Designing a minibinder against a PadR family regulator

A tryptophan on a beta strand is the landmark of this site, which also offers a cluster of arginines and a helical surface bearing tyrosine, histidine and phenylalanine. The target is a PadR family transcriptional regulator from a Gemmatimonadota bacterium.

Target sequence: MAEPVELVPGTLDMLILKAVAGEALHGFGIARWIESVTGDRLSVEEGALYPALHRMEAKGWLASEWQRSNRGRRARFYRITEEGRRELAARRVRWEGSVWAVDRILDAGE

Starting 77-residue minibinder: DNYDSDELYLYYLLYDGDLFSALRRSSDPEVKRRVKRLIRRAVRSARSRRQLEDIVDDIFSDVDDEIYDFAKSLIRQ

Here is the predicted structure of the unmutated complex.
């Protein structure tokens, strides 16, 4: 099994936006999507998920509604808004720039 | 605002990453003990029984029926 990685600080919101970009998910569905895509190498920190969802909904990036889960139970499902899609795109650009800058420094003198 | 401070606190009390990984396996004897501890703590802290029930439904929405029913039974006590 590949070694676990720590979440890069400040990236949780971007990962949440990506997780719900394809379809609405309830809160633990978001966490499981992130973990599954990374082969369980990345986990969402205890206590971080729901405060982030609350904050992101207040910013208008997410909207939520109660729906029934696969087992027929009520759950709060989150969907990405048009504002959320713009924010995801902007965050991806900033991430790509940060990766480029770090890699350029690390490759210096090669 | 879909959340208030009491609601966020209950989510914090009930979220446990290690527990929810184990919940997908469902048959671990320790799971019920952990659920019992978490739910009883949340019952003592909750200002609204209905709010606690909604949050438990959300958090336990996809877990095995046995564990979900167990968690809900602890709220009713």
């Amino acid at each position: 099994m590949a070694e676990p990685v720590e979440l890069v600080p400040g990236t949780l919101d971007m990962l949440i936006l990506k997780a719900v970009a394809g379809e609405a998910l309830h809160g633990f569905g978001i966490a499981r999507w992130i973990e599954s895509v990374t082969g369980d190498r990345l986990s969402v920190e205890e206590g971080a998920l729901y405060p982030a969802l609350h904050r992101m909904e207040a910013k208008g990036w997410l909207a939520s509604e109660w729906q029934r889960s696969n087992r027929g139970r009520r759950a709060r499902f989150y969907r990405i808004t048009e504002e959320g899609r713009r924010e995801l795109a902007a965050r991806r650009v900033r991430w790509e720039g940060s990766v480029w800058a770090v890699d350029r420094i690390l490759d210096a003198g090669e | 605002d879909n959340y208030d401070s009491d609601e966020l606190y209950l989510y914090y009390l009930l979220y446990d990453g290690d527990l929810f990984s184990a919940l997908r396996r469902s048959s671990d004897p320790e799971v019920k003990r952990r659920v019992k501890r978490l739910i009883r703590r949340a019952v003592r802290s909750a200002r609204s029984r209905r709010q606690l029930e909604d949050i438990v439904d959300d958090i336990f929405s996809d877990v095995d029926d046995e564990i979900y029913d167990f968690a809900k039974s602890l709220i009713r006590q």

All structures and binding effects here are a model's predictions, plausible but unmeasured. Mutations are always in the binder, and each variant is made from the best design so far, called the parent.

1. Aspartate 6 goes to glutamate, aspartate 58 to serine and valine 63 to alanine. Asp6 has no stable partner, Asp58 in helix 3 lies against target Trp66, Ala75 and Arg76, and loop residue Val63 hydrogen-bonds through its backbone to target Arg71 and Arg73. Predicted binding is essentially unchanged, so the parent stays. Ser58 makes a backbone hydrogen bond with target Tyr50, while Ala63 keeps both bonds, presumably because they need no particular side chain.

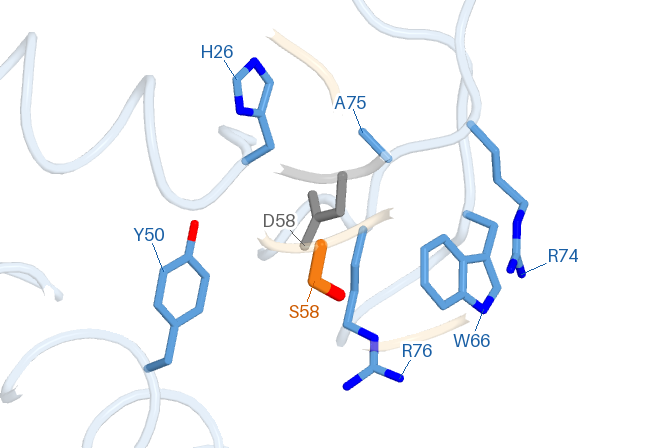
Aspartate 58 to serine near target Tyr50, Trp66 and Arg76, with the old side chain gray, the new one orange and target residues blue. In every panel, a dashed line is a polar contact in that particular model; the description keeps to bonds found in a majority of the models.

2. Aspartate 58 to serine now comes with isoleucine 59 to lysine and serine 61 to alanine. Ile59 grazes target Phe28, and the Ser61 backbone bonds to target Ser69 and Arg73. The variant is predicted to bind much more weakly. No reliable pose emerges, so the contacts cannot explain the loss.

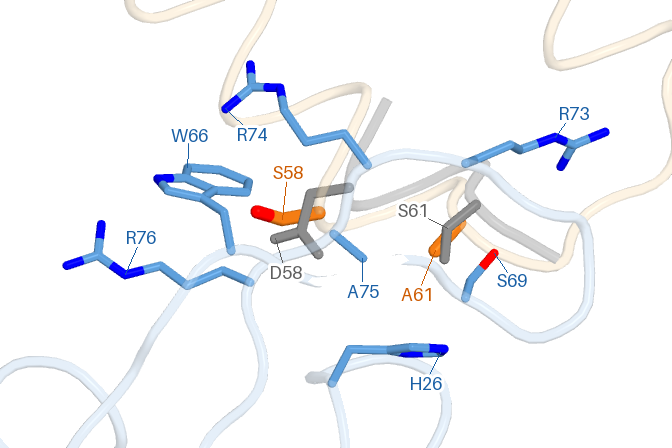
Serine 61 to alanine and aspartate 58 to serine, with target Trp66, Ser69 and Arg73.

3. The mutations are tyrosine 11 to tryptophan, aspartate 57 to asparagine and aspartate 64 to asparagine. Tyr11 in helix 1 rests on target Tyr50, Asp57 brushes target Arg74, and Asp64 brushes target Arg71 and Arg73. The calculation strongly disfavors this set. The binder cannot be placed with confidence; the larger ring or the loss of charge near the arginines could be responsible.

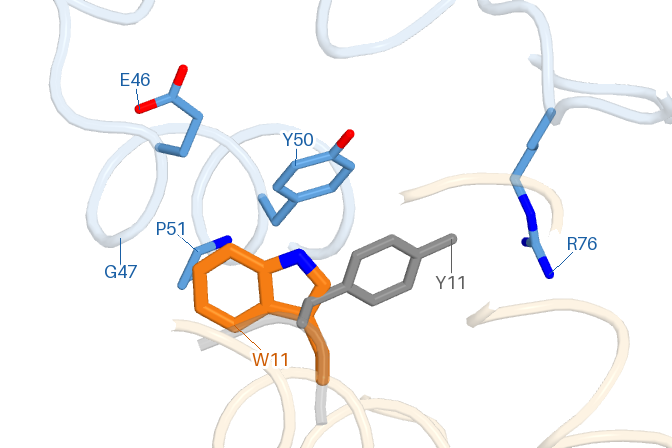
Tyrosine 11 to tryptophan beside target Tyr50 and Pro51.

4. Tyrosine 15 changes to phenylalanine, phenylalanine 20 to histidine and isoleucine 59 to valine. Tyr15 contacts target Glu46 and Tyr50, and Phe20 sits on target Phe28. Together the mutations are predicted to be harmless but no improvement, and are not kept. Both new rings retain those partners and His20 adds target Glu46, suggesting that similar rings can substitute here. Val59 makes no lasting contact.

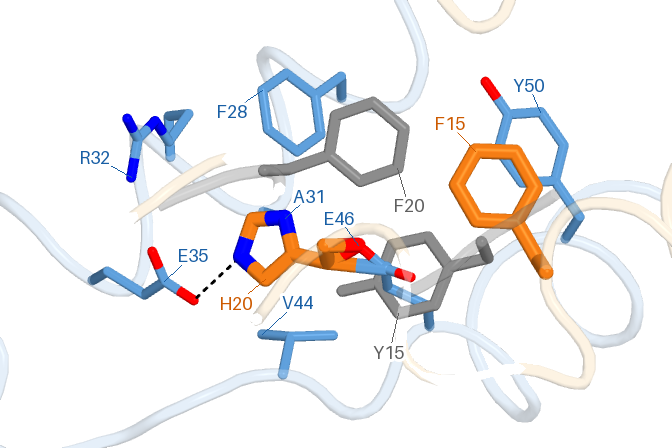
Tyrosine 15 to phenylalanine and phenylalanine 20 to histidine, with target Phe28, Glu46 and Tyr50.

5. This variant takes tyrosine 3 to asparagine, aspartate 58 to glutamate and isoleucine 59 to serine. Tyr3, in the opening loop, touches target His54 and Arg76 and hydrogen-bonds to Tyr78. Predicted binding holds level, and the parent remains. The binder shifts, and Glu58 takes over all three partners as Asn3 lets go. Its salt bridge to target Arg76 replaces one from binder Glu7, so gains and losses may cancel.

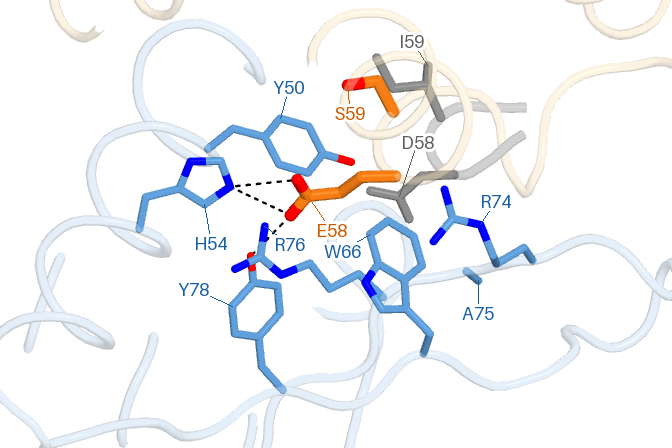
Aspartate 58 to glutamate and isoleucine 59 to serine, near target His54, Arg76 and Tyr78.

6. Arginine 50 to glutamate joins aspartate 58 to serine and isoleucine 59 to lysine, all in helix 3. Binder Arg50 has no regular target partner. The variant is predicted to bind worse. Lys59 reaches target Tyr50, but binder Asp62 loses its bonds to target His26 and Arg71. Both lysine variants fare poorly, hinting that positive charge at 59 is unwelcome near an arginine-rich surface.

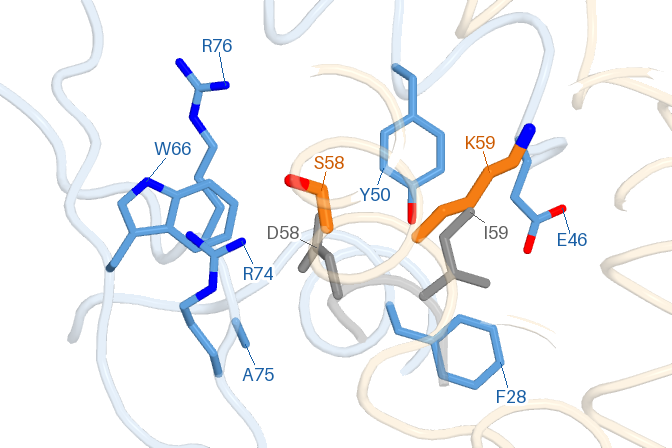
Aspartate 58 to serine and isoleucine 59 to lysine, with target Tyr50, Trp66 and Arg76.

7. Leucine 8 goes to glutamate, tyrosine 15 to leucine and aspartate 62 to glutamate. Leu8 lies on target His54, Tyr15 on target Glu46 and Tyr50, and loop residue Asp62 bonds to target His26 and Arg71. Predicted binding is stronger, and this becomes the parent. Glu8 and Leu15 keep the same partners. Glu62 retains its bonds, adds one to the target Asn70 backbone and nestles against target His26 and Phe28. Its extra reach is a plausible explanation, though it is not tested alone.

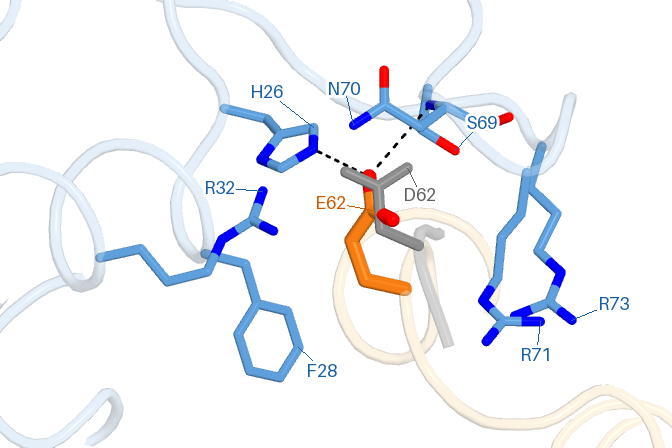
Aspartate 62 to glutamate among target His26, Phe28, Asn70 and Arg71.

8. Glycine 17 to alanine is paired with aspartate 65 to asparagine. Gly17 in helix 1 makes no persistent contact, while Asp65 in helix 4 forms salt bridges with target Arg71 and Arg73. The pair is predicted to be helpful and is carried forward. Asn65 keeps only a hydrogen bond to target Arg73, and Ala17 skims target Glu45, but binder Arg24 now engages target Phe28 and Glu46. Alanine may steady the helix enough to outweigh the lost bridges.

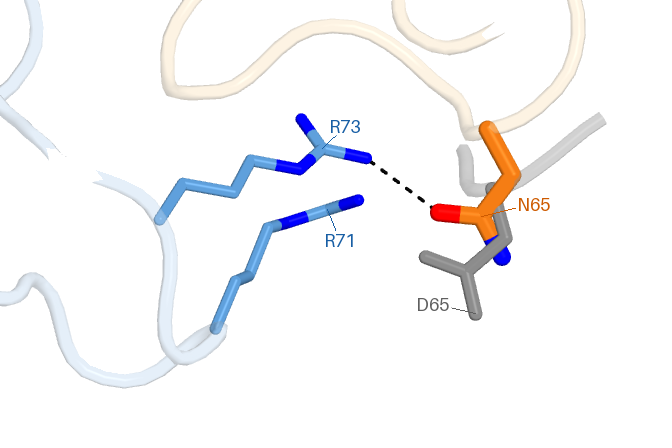
Aspartate 65 to asparagine beside target Arg71 and Arg73.

9. The mutations are aspartate 16 to phenylalanine, aspartate 58 to serine and asparagine 65 back to aspartate. Asp16 has no stable contact, Asn65 bonds to target Arg73, and Asp58 in this parent engages target Tyr50, His54, Arg76 and Tyr78. The variant is predicted to bind much more tightly and becomes the parent. Asp65 regains both salt bridges, and Ser58 hydrogen-bonds to target Arg76. Phe16 finds no partner, yet helix 1 now presents Tyr9 and Leu10 to target His54 and Leu13 to target Tyr50, in place of Tyr11. Repacking and restored charge may both contribute, so no single mutation earns the credit.

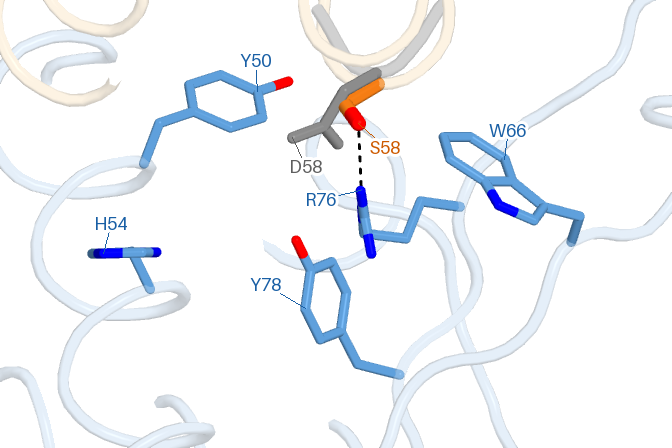
Aspartate 58 to serine, with target Tyr50, His54, Arg76 and Tyr78.

10. Leucine 10 changes to valine and leucine 13 to glutamate. These leucines cover target His54 and Tyr50, respectively. Predicted binding is weaker. Val10 loses its contact, probably being too short, and Glu13 stays on the tyrosine, where a charged group likely fits less comfortably than leucine.

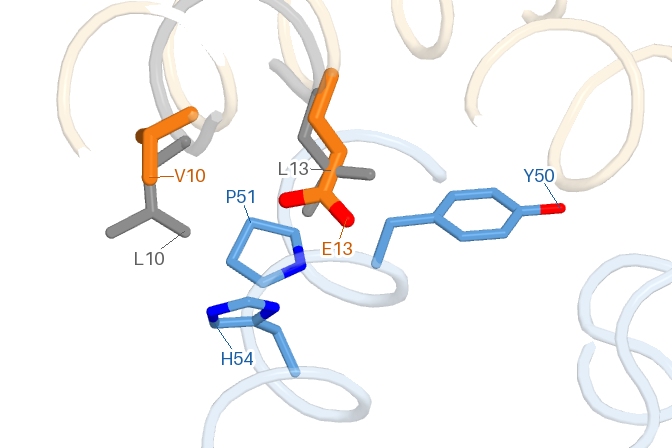
Leucine 13 to glutamate and leucine 10 to valine, facing target Tyr50, Pro51 and His54.

11. Leucine 14 goes to glutamate and glutamate 62 to isoleucine. Leu14 rests on target Gly47 and Pro51, while Glu62 contacts target His26 and Phe28 and now forms a salt bridge with Arg71. The calculation shows no real preference, so the parent stays. Glu14 still meets target Pro51 and Ile62 meets target His26. New contacts from binder Arg24, Ser58 and Ser61 may offset what is lost.

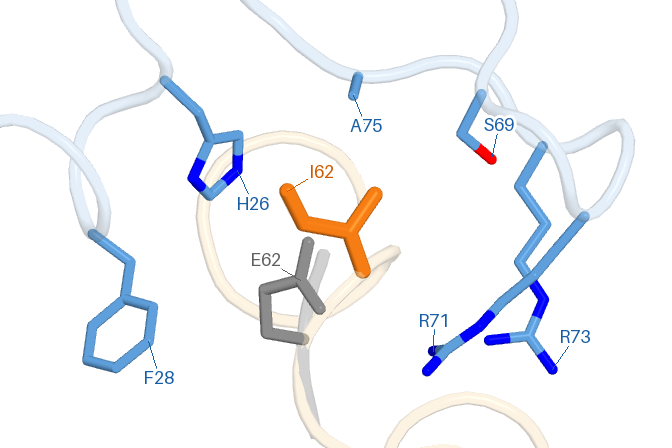
Glutamate 62 to isoleucine near target His26, Phe28 and Arg71.

12. This variant combines aspartate 6 to glutamate, isoleucine 59 to tyrosine and tyrosine 68 to valine. In this parent Asp6 hydrogen-bonds to target His54, Ile59 leans on target Tyr50, and Tyr68 lies against target Arg73. It is predicted to bind far worse. Without a dependable pose, crowding at 59 and loss of the ring beside the arginine are only guesses.

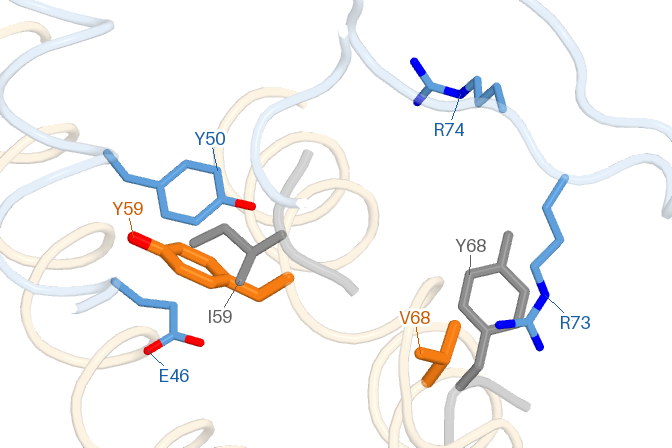
Isoleucine 59 to tyrosine and tyrosine 68 to valine, with target Tyr50 and Arg73.

13. Helix 1 receives aspartate 6 to tyrosine, alanine 17 to valine and phenylalanine 20 to histidine. Asp6 bonds to target His54, Ala17 touches target Glu46, and Phe20 spans target Phe28 and Glu46. Predicted binding is much weaker. All three replacements make contact, but Tyr6 lacks the hydrogen bond, and binder Leu10 and Ser58 lose their partners. Since His20 is tolerated in variant 4, albeit on another parent, bulk at 6 or 17 seems the likelier cause.

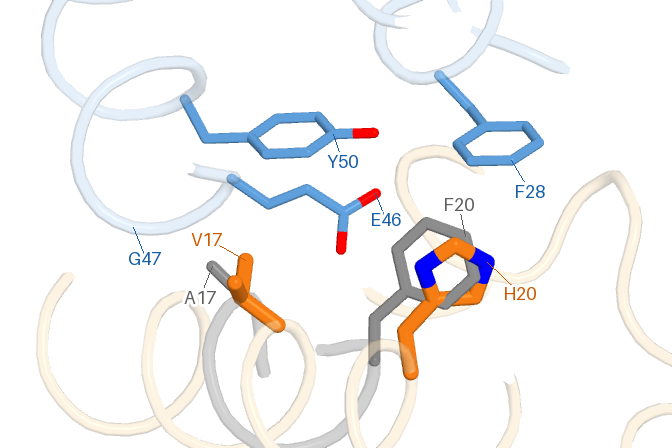
Phenylalanine 20 to histidine and alanine 17 to valine, beside target Phe28, Glu46 and Tyr50.

14. Phenylalanine 20 changes to tryptophan, arginine 24 to asparagine and glutamate 62 to tyrosine. All three originals touch target Phe28, and Arg24 also pairs with target Glu46, despite the like charge of target Arg32 nearby. The set is predicted to be harmful. Only Trp20 still reaches Phe28. Asn24 manages a hydrogen bond to Glu46, and Tyr62 lies on target His26 and Ser69, so lost salt bridges and packing probably add up.

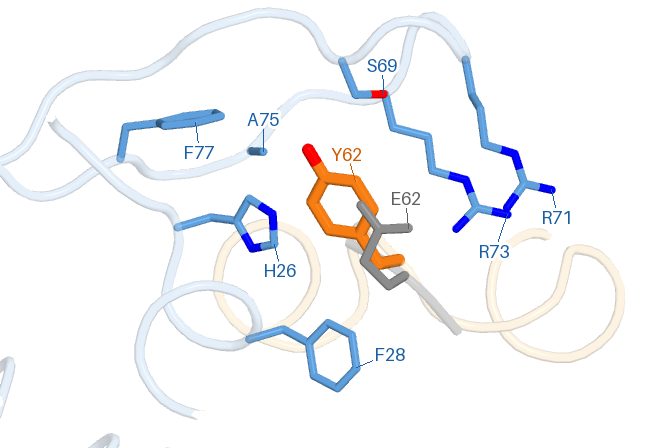
Glutamate 62 to tyrosine among target His26, Phe28, Ser69 and Arg71.

15. Arginine 24 to phenylalanine comes with aspartate 64 to alanine. Arg24 contacts target Phe28 and Glu46, whereas Asp64 only skirts target Arg71 and Arg73. This pair is heavily disfavored by the calculation. It yields no trustworthy pose, though each mutation removes a charge complementary to the nearby target surface, which may matter.

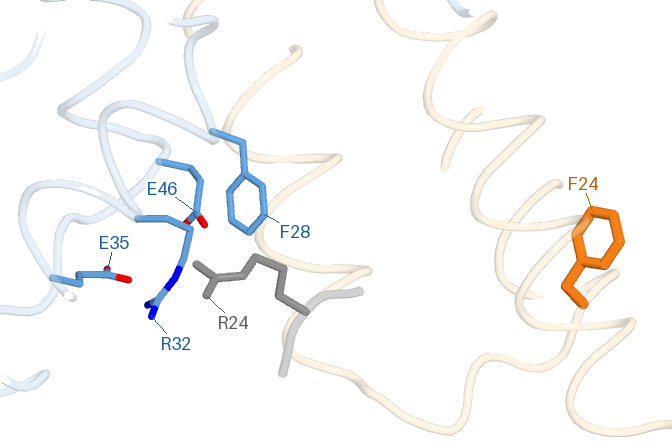
Arginine 24 to phenylalanine, with target Phe28, Arg32 and Glu46.

16. Aspartate 54 goes to glutamate, isoleucine 59 to alanine and aspartate 64 to alanine. Binder Asp54 lies on target Trp66 and pairs with Arg74, Ile59 meets target Tyr50, and Asp64 sits near the target's arginines. The variant is predicted to bind far more weakly. Glu54 loses the salt bridge, and Ala59 scarcely reaches the tyrosine. Every variant lacking Asp64 drops sharply, suggesting a longer-range electrostatic role, although it is never mutated alone.

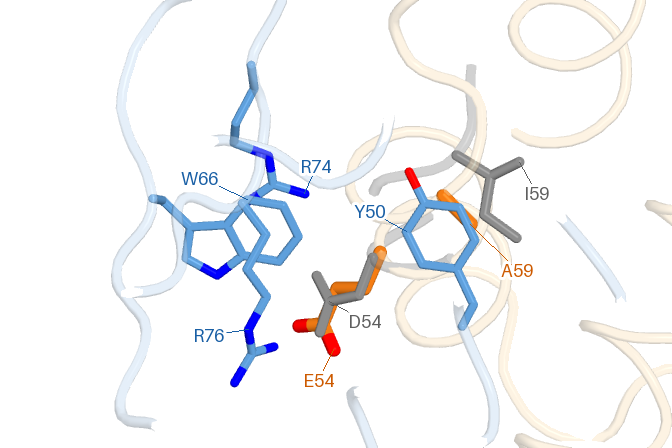
Aspartate 54 to glutamate and isoleucine 59 to alanine, near target Tyr50, Trp66 and Arg74.

Variant 9 is the best overall and is predicted to bind far better than the start. It carries Glu8, Leu15, Phe16, Ala17, Ser58 and Glu62.

Final sequence: DNYDSDEEYLYYLLLFADLFSALRRSSDPEVKRRVKRLIRRAVRSARSRRQLEDIVDSIFSEVDDEIYDFAKSLIRQ

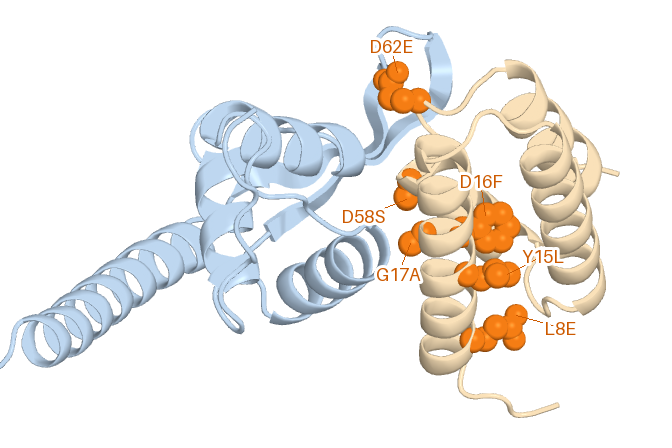
The final complex, with the target pale blue, the binder pale orange and side chains that differ from the start as orange spheres.

So what does this target want? Along binder helix 1, the predictions favor a largely hydrophobic face: Tyr9 and Leu10 on target His54, Leu13 on target Tyr50, Leu14 on target Pro51, a small Ala17 by target Glu46, and Phe20 on target Phe28. Polar anchors flank it, with Asp6 bonding to target His54 and Arg24 pairing with target Glu46.

Opposite the target's arginines, they favor acids: Asp54 and Asp57 at target Trp66 and Arg74, and Glu62, Asp64 and Asp65 around target Arg71 and Arg73. Ser58 bonds to target Arg76, Ile59 covers target Tyr50, and Tyr68 and the loop backbone hold target Arg73.

Positions 14 and 62 show some latitude. The calculation disfavors variants that neutralize Asp64, replace Arg24, put lysine or tyrosine at 59, shorten Leu10 while charging Leu13, or enlarge positions 6 and 17 together. Each of these warnings rests on combined mutations.